Researcher: The binder covers the active-site cleft of atroxlysin-1, a snake venom metalloproteinase from Bothrops atrox. This surface is a groove with an exposed strand along one edge, a histidine-bearing helix beneath and loops around the rim.

The target sequence is: TPEQQRYVDLFIVVDHGMFMKYNGNSDKIRRRIHQMVNIMKEAYSTMYIDILLTGVEIWSNKDLINVQPAAPQTLDSFGEWRKTDLLNRKSHDNAQLLTSTDFNGPTIGLAYVGSMCDPKRSTGVIQDHSEQDLMVAITMAHELGHNLGISHDTGSCSCGGYSCIMSPVLSHEPSKYFSDCSYIQCWDFIMKENPQCILNKR

The starting 70-residue minibinder is: DDDFDLDNEGMRRLAEKYLAKNGDDDNFGDFFGDDDLDDEDGEAEMYFKMSPETVKRAVKALKKKRAAAQ

The predicted pose of the binder on its target:
């Protein structure tokens, strides 16, 4: 309900490969991230969740983990690094890795499910797979949705388009909206698990 | 309908990755084989993937471009 608005303090980490892909232009990377977060904020507003970008860390010198095409190993390493390093020096609820790495097969993202506020598992990894801000923003919103307990849409889920944010695949013309299923699942998770870090700024 | 733009680096890489693994075969099963399967204890991580339609379009466009370049 509106009285139970939730807030996710989101931290985005940009790997060294991304830094090099953008020719060391950190300002361009930051501007792209802000555009994508604005898209995410619009998508999440219909679910009474506000996304607050609390920081961006760019690995301009070298990667601080082994970023590799195997998404599960990258996610595991990123989560462990977030737990043992980033969380000790920056207050945040959730961290997402944005990478230039080309994940194996058709994979463009991976995240733990129902894990918001967990020191290791409140994380996801996102491939920068498109120059279109919308496409990568949908991917980021999708992975954060998993962290908030949202599973993939099924055939009965609707958002007015044919492919909502939690579709298991990214189509070439995706909707920027969550389905009715996503809303229900997100708030079922919140009511059941009551993740403390996303409350009204405790 | 296949004016699919391969100037998008991501789409070209996706097509090349598919062809490197599968050659000219139209067997997409191996490329899309793994799912949102849980870990053994149900604490799952879930994959997000480019759609099979997008991959097929990218592959078709790349093959057309290569044929025209000869």
């Amino acid at each position: 309900t509106p009285e139970q608005q939730r807030y996710v303090d989101l931290f985005i980490v940009v790997d060294h490969g991304m830094f090099m892909k953008y020719n060391g232009n950190s300002d361009k990377i930051r501007r792209r991230i802000h555009q994508m977060v604005n898209i995410m904020k619009e998508a999440y507003s219909t679910m009474y969740i506000d996304i607050l970008l609390t920081g961006v860390e760019i690995w301009s010198n070298k990667d601080l983990i082994n970023v590799q095409p195997a998404a599960p190993q990258t996610l595991d390493s990123f989560g462990e690094w977030r737990k043992t390093d980033l969380l000790n020096r920056k207050s945040h609820d959730n961290a997402q890795l944005l990478t230039s790495t080309d994940f194996n097969g058709p994979t463009i993202g991976l995240a733990y499910v129902g894990s918001m506020c967990d020191p290791k598992r409140s994380t996801g990894v996102i491939q920068d797979h498109s120059e279109q801000d919308l496409m990568v923003a949908i991917t980021m919103a999708h992975e954060l949705g998993h962290n908030l307990g949202i599973s993939h849409d099924t055939g009965s889920c609707s958002c007015g388009g044919y492919s909502c944010i939690m579709s298991p695949v990214l189509s070439h013309e995706p909707s920027k909206y969550f389905s009715d299923c996503s809303y229900i699942q997100c708030w079922d998770f919140i009511m059941k698990e009551n993740p403390q870090c996303i409350l009204n700024k405790r | 309908d296949d004016d699919f733009d391969l100037d998008n680096e991501g789409m070209r890489r996706l097509a090349e990755k598919y062809l490197a693994k599968n050659g000219d075969d139209d067997n997409f099963g191996d490329f899309f084989g793994d799912d949102d399967l849980d870990d053994e204890d149900g604490e799952a991580e879930m994959y997000f993937k480019m759609s099979p339609e997008t991959v097929k379009r990218a592959v078709k466009a790349l093959k057309k471009k290569r044929a025209a370049a000869q």

How do they fit together?

Modeller: Every structure and outcome here is computed, and none comes from an assay. The binder's second strand, Glu43 to Lys49, lies along the groove and forms backbone hydrogen bonds with it, while Lys17 on its first helix makes a salt bridge with target Asp102. Each step mutates the template, meaning the best design so far.

Researcher: Does Asp5→Asn/Tyr47→Phe do anything to binding at all?

Modeller: Not really, it's predicted to be neutral, so the template stays. Either ring at strand position 47 rests against target Pro72, Thr107 and Leu110, suggesting the hydroxyl is dispensable. Binder loop residue 5 has no lasting contact in either form.

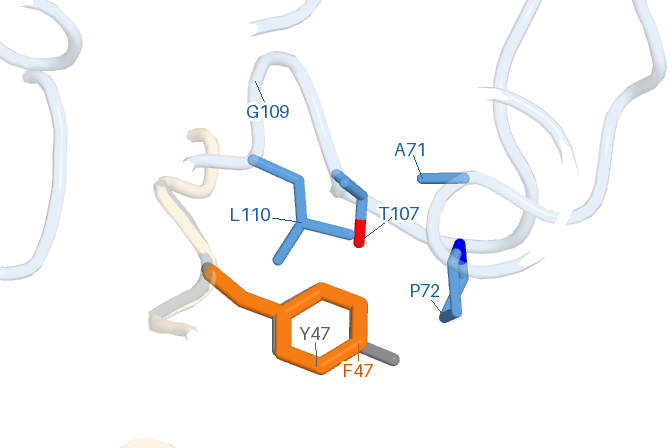
Tyr47→Phe is shown near target Pro72, Thr107 and Leu110, with the old side chain gray, the new one orange and target residues blue. In every panel, a dashed line is a polar contact in that particular model; the description keeps to bonds found in a majority of the models.

Researcher: Would you expect Asp5→Asn/Phe28→Tyr/Met50→His to loosen the binder's hold?

Modeller: Yes, the predicted hold loosens slightly, and the template stays. In the loop after the binder's strand, Met50 touches target Ile108 and Leu170 and bonds to Pro106 backbone to backbone. His50 only grazes Pro106 and Val169, and the binder shifts. Its loop residues 5 and 28 make no stable contact, but no single mutation can be blamed.

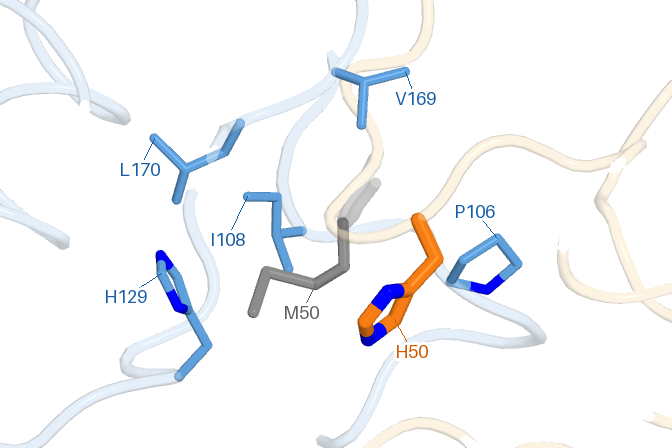
Met50→His is shown with target Pro106, Ile108, Val169 and Leu170.

Researcher: Say what Phe31→Tyr/Ala44→Phe/Glu53→Asn does to the interaction.

Modeller: Nothing notable in the prediction, so none is kept. Binder loop residue 31 still sits on target Gly105 and Pro106, adding a hydrogen bond to the Gly105 backbone. Binder residue 44 pairs with target Val113 through its backbone either way, and helix residue 53 stays off the interface.

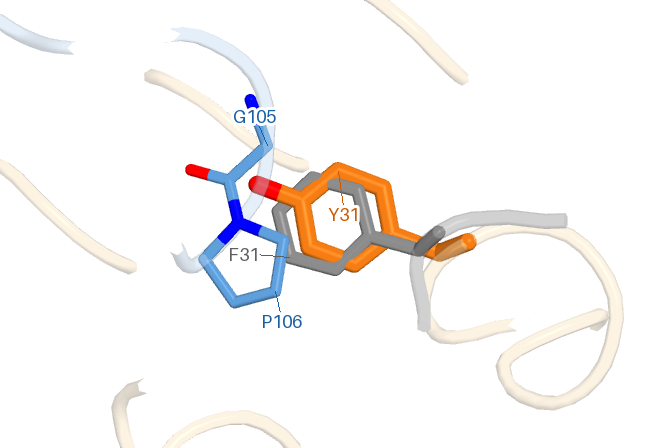
Phe31→Tyr is shown with target Gly105 and Pro106.

Researcher: Does Asp5→Asn/Glu45→Met/Tyr47→Phe change binding?

Modeller: Yes, it strengthens predicted binding and becomes the template. On the binder's strand, Glu45 touches target Leu110 and Tyr112, while Met45 also reaches Leu75 and Ala111. Binder Phe47 keeps the tyrosine's contacts, and Asn5 now meets target Ser130, Ser171 and His172. Those two mutations are neutral without Met45, so the gain probably comes from replacing a charge with a flexible, nonpolar side chain on a hydrophobic patch.

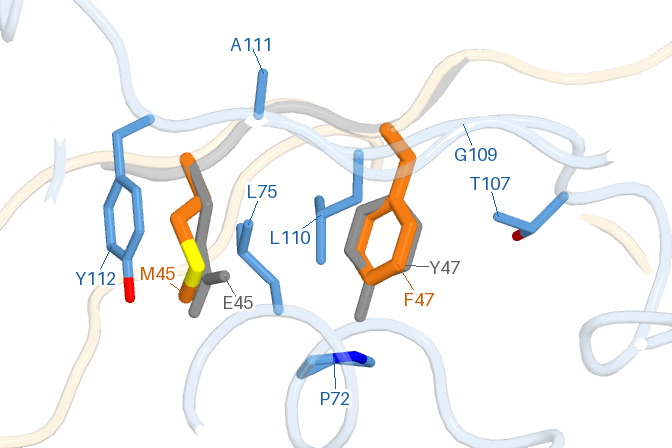
Glu45→Met/Tyr47→Phe is shown with target Pro72, Leu75, Leu110 and Tyr112.

Researcher: Would you expect Glu43→Trp to loosen the hold?

Modeller: Yes, the modelled hold loosens greatly, so Glu43 stays. At the start of the binder's strand, it lies against target Arg121. Tryptophan trades that for packing and a backbone bond with target Val113, and the binder moves. Its large ring system may not fit the original arrangement.

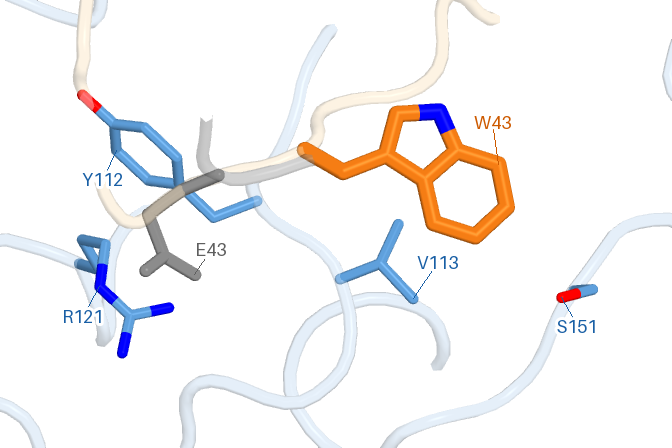
Glu43→Trp is shown with target Tyr112, Val113 and Arg121.

Researcher: Say what Asp39→Leu/Phe48→Leu/Pro52→Met does to the interaction.

Modeller: It loosens the predicted interaction and is dropped. Binder Phe48 fills a pocket lined by target Ile108, Thr139, His142 and Pro168 to Leu170. Leu48 lies instead against Pro106 and Thr107 as the binder shifts. On its first strand, Leu39 loses the aspartate's salt bridge to target Arg121, while helix residue 52 goes from grazing target Val169 to touching Pro106. The lost pocket contacts and salt bridge could both matter.

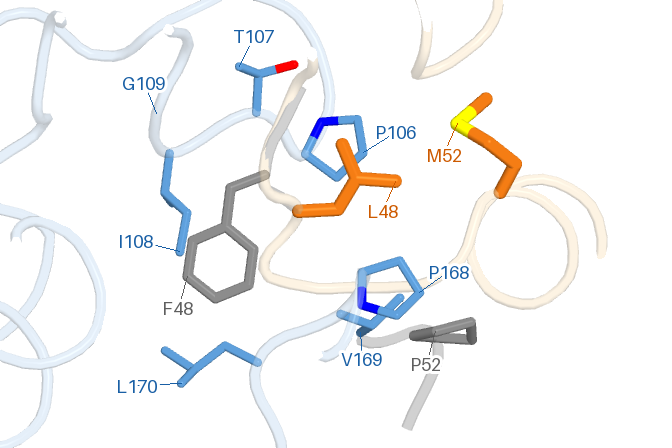
Phe48→Leu/Pro52→Met is shown with target Pro106, Ile108, Val169 and Leu170.

Researcher: Does the reversal Asn5→Asp do anything to binding?

Modeller: Not really, it's computed to be neutral, and the template keeps Asn5. Aspartate gives up the contacts with target Ser130, Ser171 and His172, so these apparently contribute little.

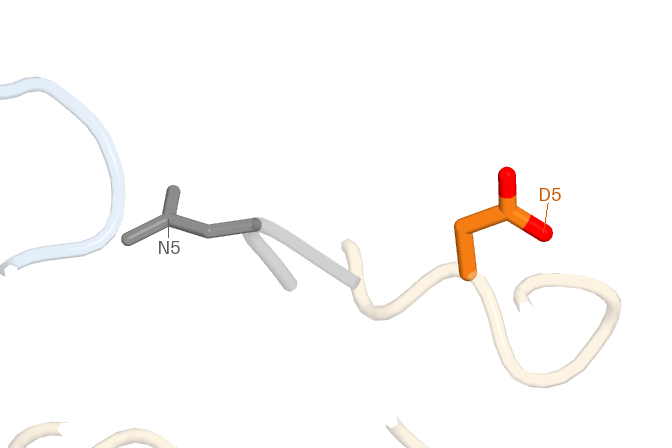
Asn5→Asp is shown with the old binder laid onto the new pose and no target residue near enough to draw.

Researcher: Would you expect Met50→Phe to loosen the hold?

Modeller: No, the predicted hold tightens slightly, and Phe50 joins the template. It retains methionine's backbone bond to target Pro106 and contacts with Ile108 and His129, and adds packing against Pro106. A flat ring may cover this part of the rim better.

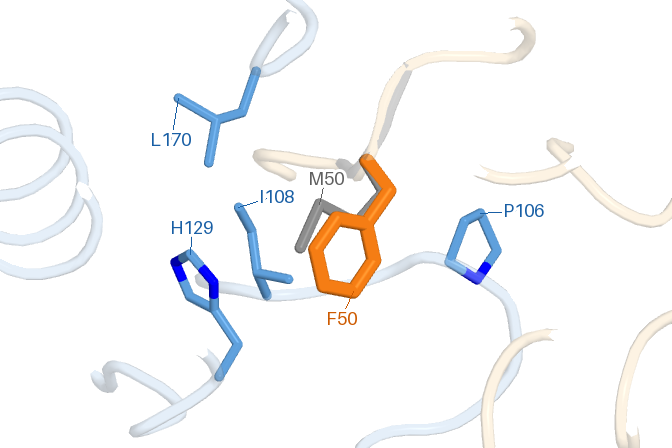
Met50→Phe is shown with target Pro106, Ile108 and His129.

Researcher: Say what Phe48→Ile does to the interaction.

Modeller: It greatly loosens the modelled interaction, so Phe48 stays. Isoleucine leaves the pocket and loses the backbone bonds to target Ile108 and Gly109, bonding to Pro168 and Leu170 instead, as though the strand has slipped. A short, branched side chain probably cannot anchor it as the ring does against target Thr139 and His142.

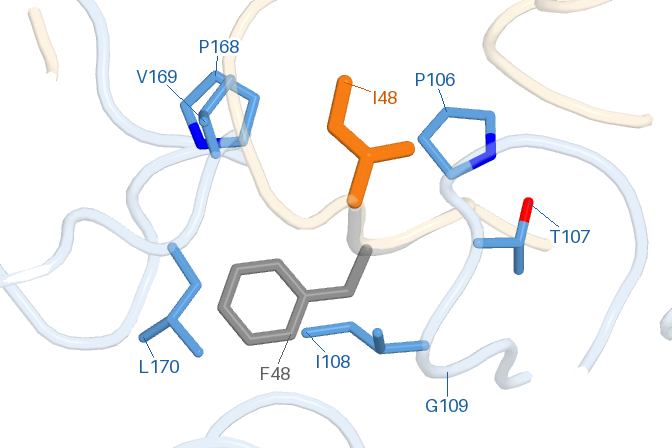
Phe48→Ile is shown with target Ile108, Gly109, Pro168 and Leu170.

Researcher: Does Ser51→Met/Pro52→Phe affect binding at all?

Modeller: Yes, it sharply weakens predicted binding and is discarded. Where the binder's loop enters its second helix, Ser51 touches target Val169 and makes a backbone bond with Leu170, while Pro52 just brushes Val169. The mutant cannot be placed reliably, so there are no new contacts to explain the loss.

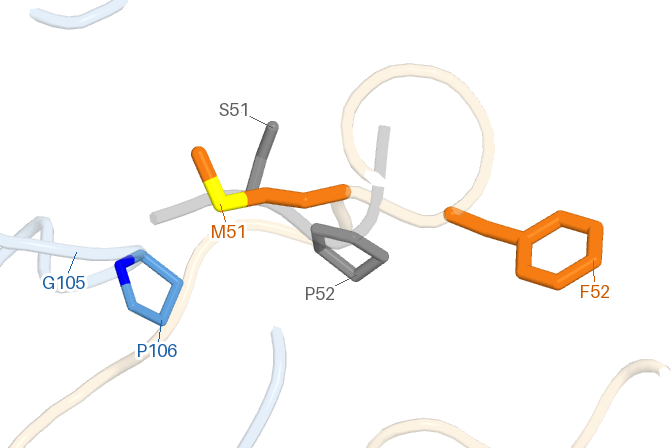
Ser51→Met/Pro52→Phe is shown near target Gly105 and Pro106, with the old binder laid onto the new pose.

Researcher: Would you expect Phe48→Gln/Phe50→Trp/Ser51→Arg to loosen the hold?

Modeller: Yes, the computed hold is far looser, and the template stays. The binder shifts, with polar Gln48 outside the pocket and against target Pro106. Binder Trp50 keeps only packing on that proline, and Arg51 loses the backbone bond to target Leu170. This resembles the other Phe48 replacements, though all three mutations may contribute.

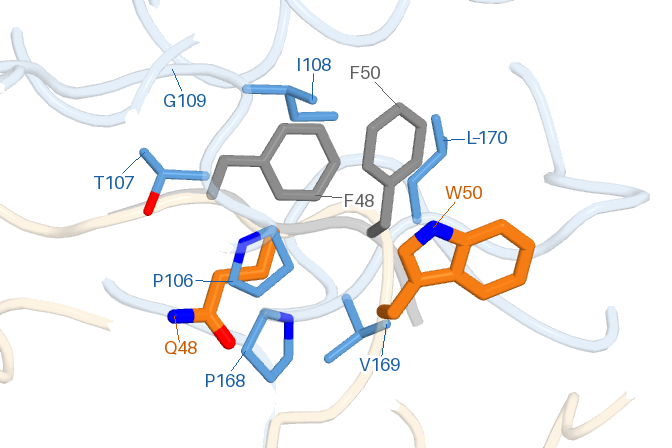
Phe48→Gln/Phe50→Trp is shown with target Pro106, Ile108, Pro168 and Leu170.

Researcher: Say what Lys21→Asp/Phe31→Tyr/Glu40→Asp does to the interaction.

Modeller: It loosens the predicted interaction and isn't kept. Either ring at binder position 31 lies on target Gly105 and Pro106, and neither helix residue 21 nor loop residue 40 holds the target before or after. Some contacts change elsewhere, but none clearly explains the result.

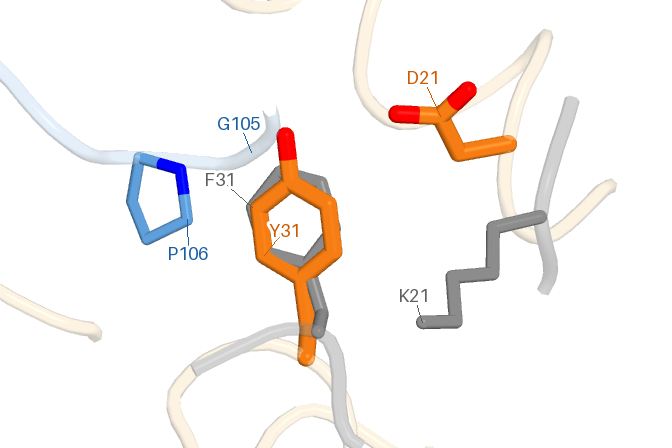
Lys21→Asp/Phe31→Tyr is shown with target Gly105 and Pro106.

Researcher: Does Gly10→Leu do anything to binding?

Modeller: It probably weakens predicted binding, so Gly10 stays. On the binder's first helix, leucine reaches target Asp102 and His129 where glycine has no lasting contact, but binder Arg13 loses its contact with Asp102. A nonpolar group beside that carboxylate may be a poor exchange.

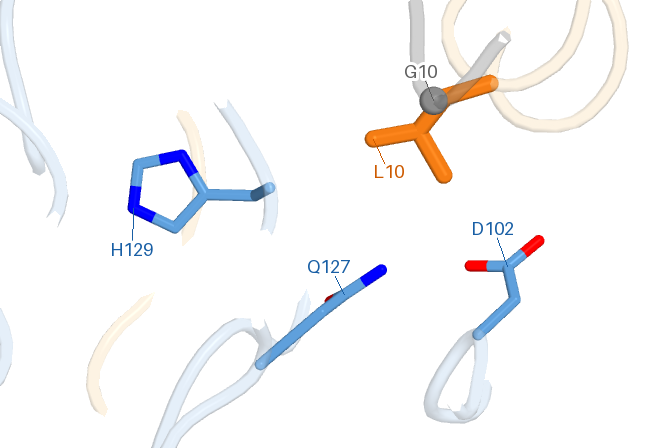
Gly10→Leu is shown with target Asp102, Gln127 and His129.

Researcher: Would you expect Asn8→Ser/Arg13→His to loosen the hold?

Modeller: No, the modelled hold is about the same, and the template stays. On that same helix, Ser8 loses faint contacts with target His129 to Glu131, and His13 only skims target Asp102, which arginine rests against. Neither contact seems essential.

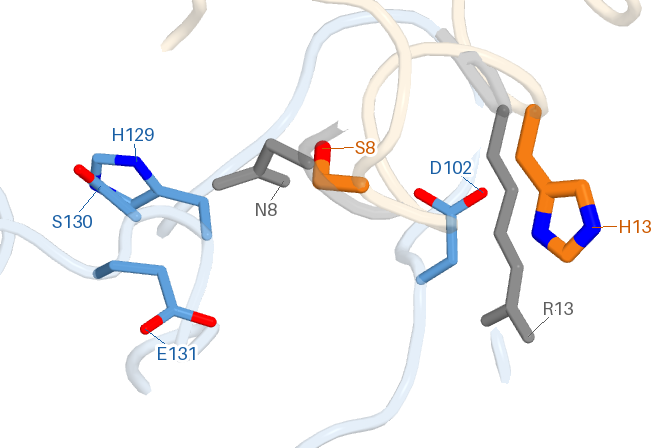
Asn8→Ser/Arg13→His is shown with target Asp102, His129, Ser130 and Glu131.

Researcher: Say what Glu43→Phe/Met46→Glu/Phe50→Ile does to the interaction.

Modeller: It loosens the computed interaction and is dropped. Midway along the binder's strand, Met46 lies against target Val113, His146, Ser151 and His152. Glutamate loses Ser151 and gains hydrogen bonds to His152, which may not repay the cost of burying a charge. Binder Ile50 loses packing against target Pro106 and His129, while binder Phe43 adds target Tyr112. This step cannot separate their effects.

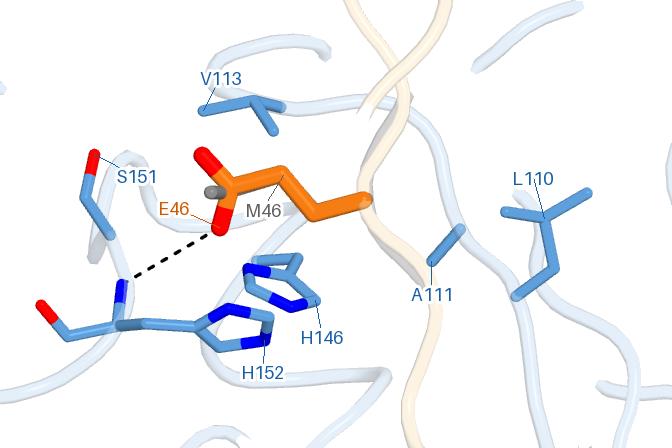
Met46→Glu is shown with target Val113, His146, Ser151 and His152.

Researcher: Does Glu43→Arg change binding at all?

Modeller: Not really, it's predicted to be neutral, so Glu43 stays. Arginine still lies against target Arg121 and gains a salt bridge to Asp118. Repulsion between the two arginines may cancel that gain.

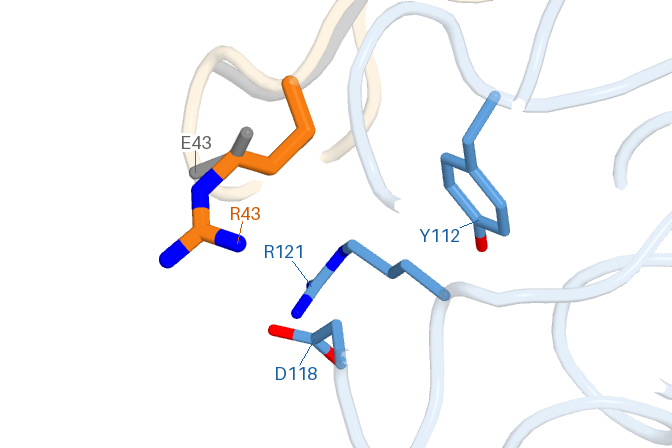
Glu43→Arg is shown with target Tyr112, Asp118 and Arg121.

Researcher: Would you expect Ala44→Lys/Phe50→His to loosen the hold?

Modeller: No, the predicted hold tightens, and both enter the template. Binder Lys44 keeps the backbone bond to target Val113. Binder His50, like phenylalanine, bonds to the backbone of target Pro106 and nestles against Pro106, Ile108 and His129. These unchanged contacts don't explain the gain or show which mutation supplies it. His50 sits poorly in the earlier combination, so its fit seems to depend on the rest of the binder.

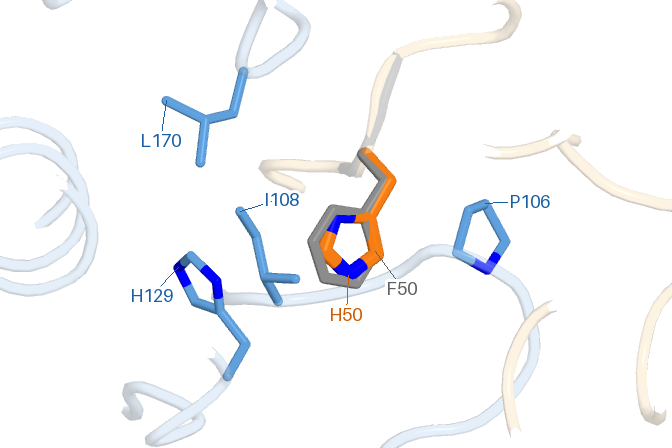
Phe50→His is shown with target Pro106, Ile108 and His129.

Researcher: Which design is best overall?

Modeller: That template, which carries Asp5→Asn/Ala44→Lys/Glu45→Met/Tyr47→Phe/Met50→His. It is predicted to bind far better than the starting design, with a confidently modelled interface.

Its sequence is: DDDFNLDNEGMRRLAEKYLAKNGDDDNFGDFFGDDDLDDEDGEKMMFFKHSPETVKRAVKALKKKRAAAQ

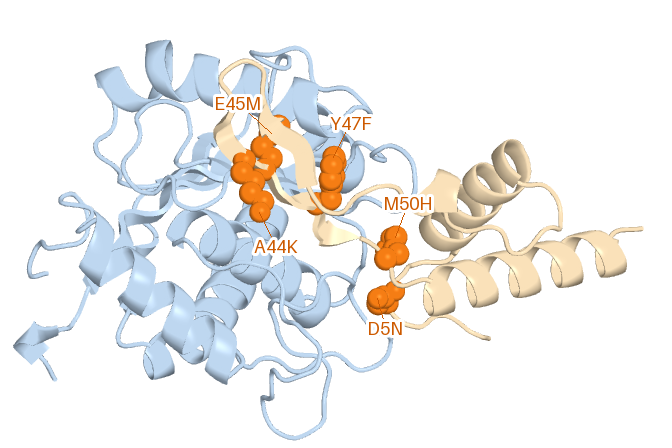
The final complex is shown with the target pale blue, the binder pale orange and side chains that differ from the start as orange spheres.

Researcher: What does this target want from a binder?

Modeller: The predictions favor a strand and adjoining loop, binder positions 44 to 51, hydrogen-bonded along the groove by their backbone. Its anchor appears to be aromatic Phe48, in the pocket beside target Thr139 and His142. They favor methionine at 45 against target Leu75, Leu110 and Tyr112, and accept phenylalanine or tyrosine at 47. With less certainty, they favor methionine at 46 and a modest ring at 50, best as histidine together with Lys44.

They argue against replacing Phe48 with an aliphatic or polar residue, putting tryptophan at 43, or enlarging Ser51 and Pro52 together. Extra contacts around the rim bring no reliable predicted gain, so keeping the strand seated comes first.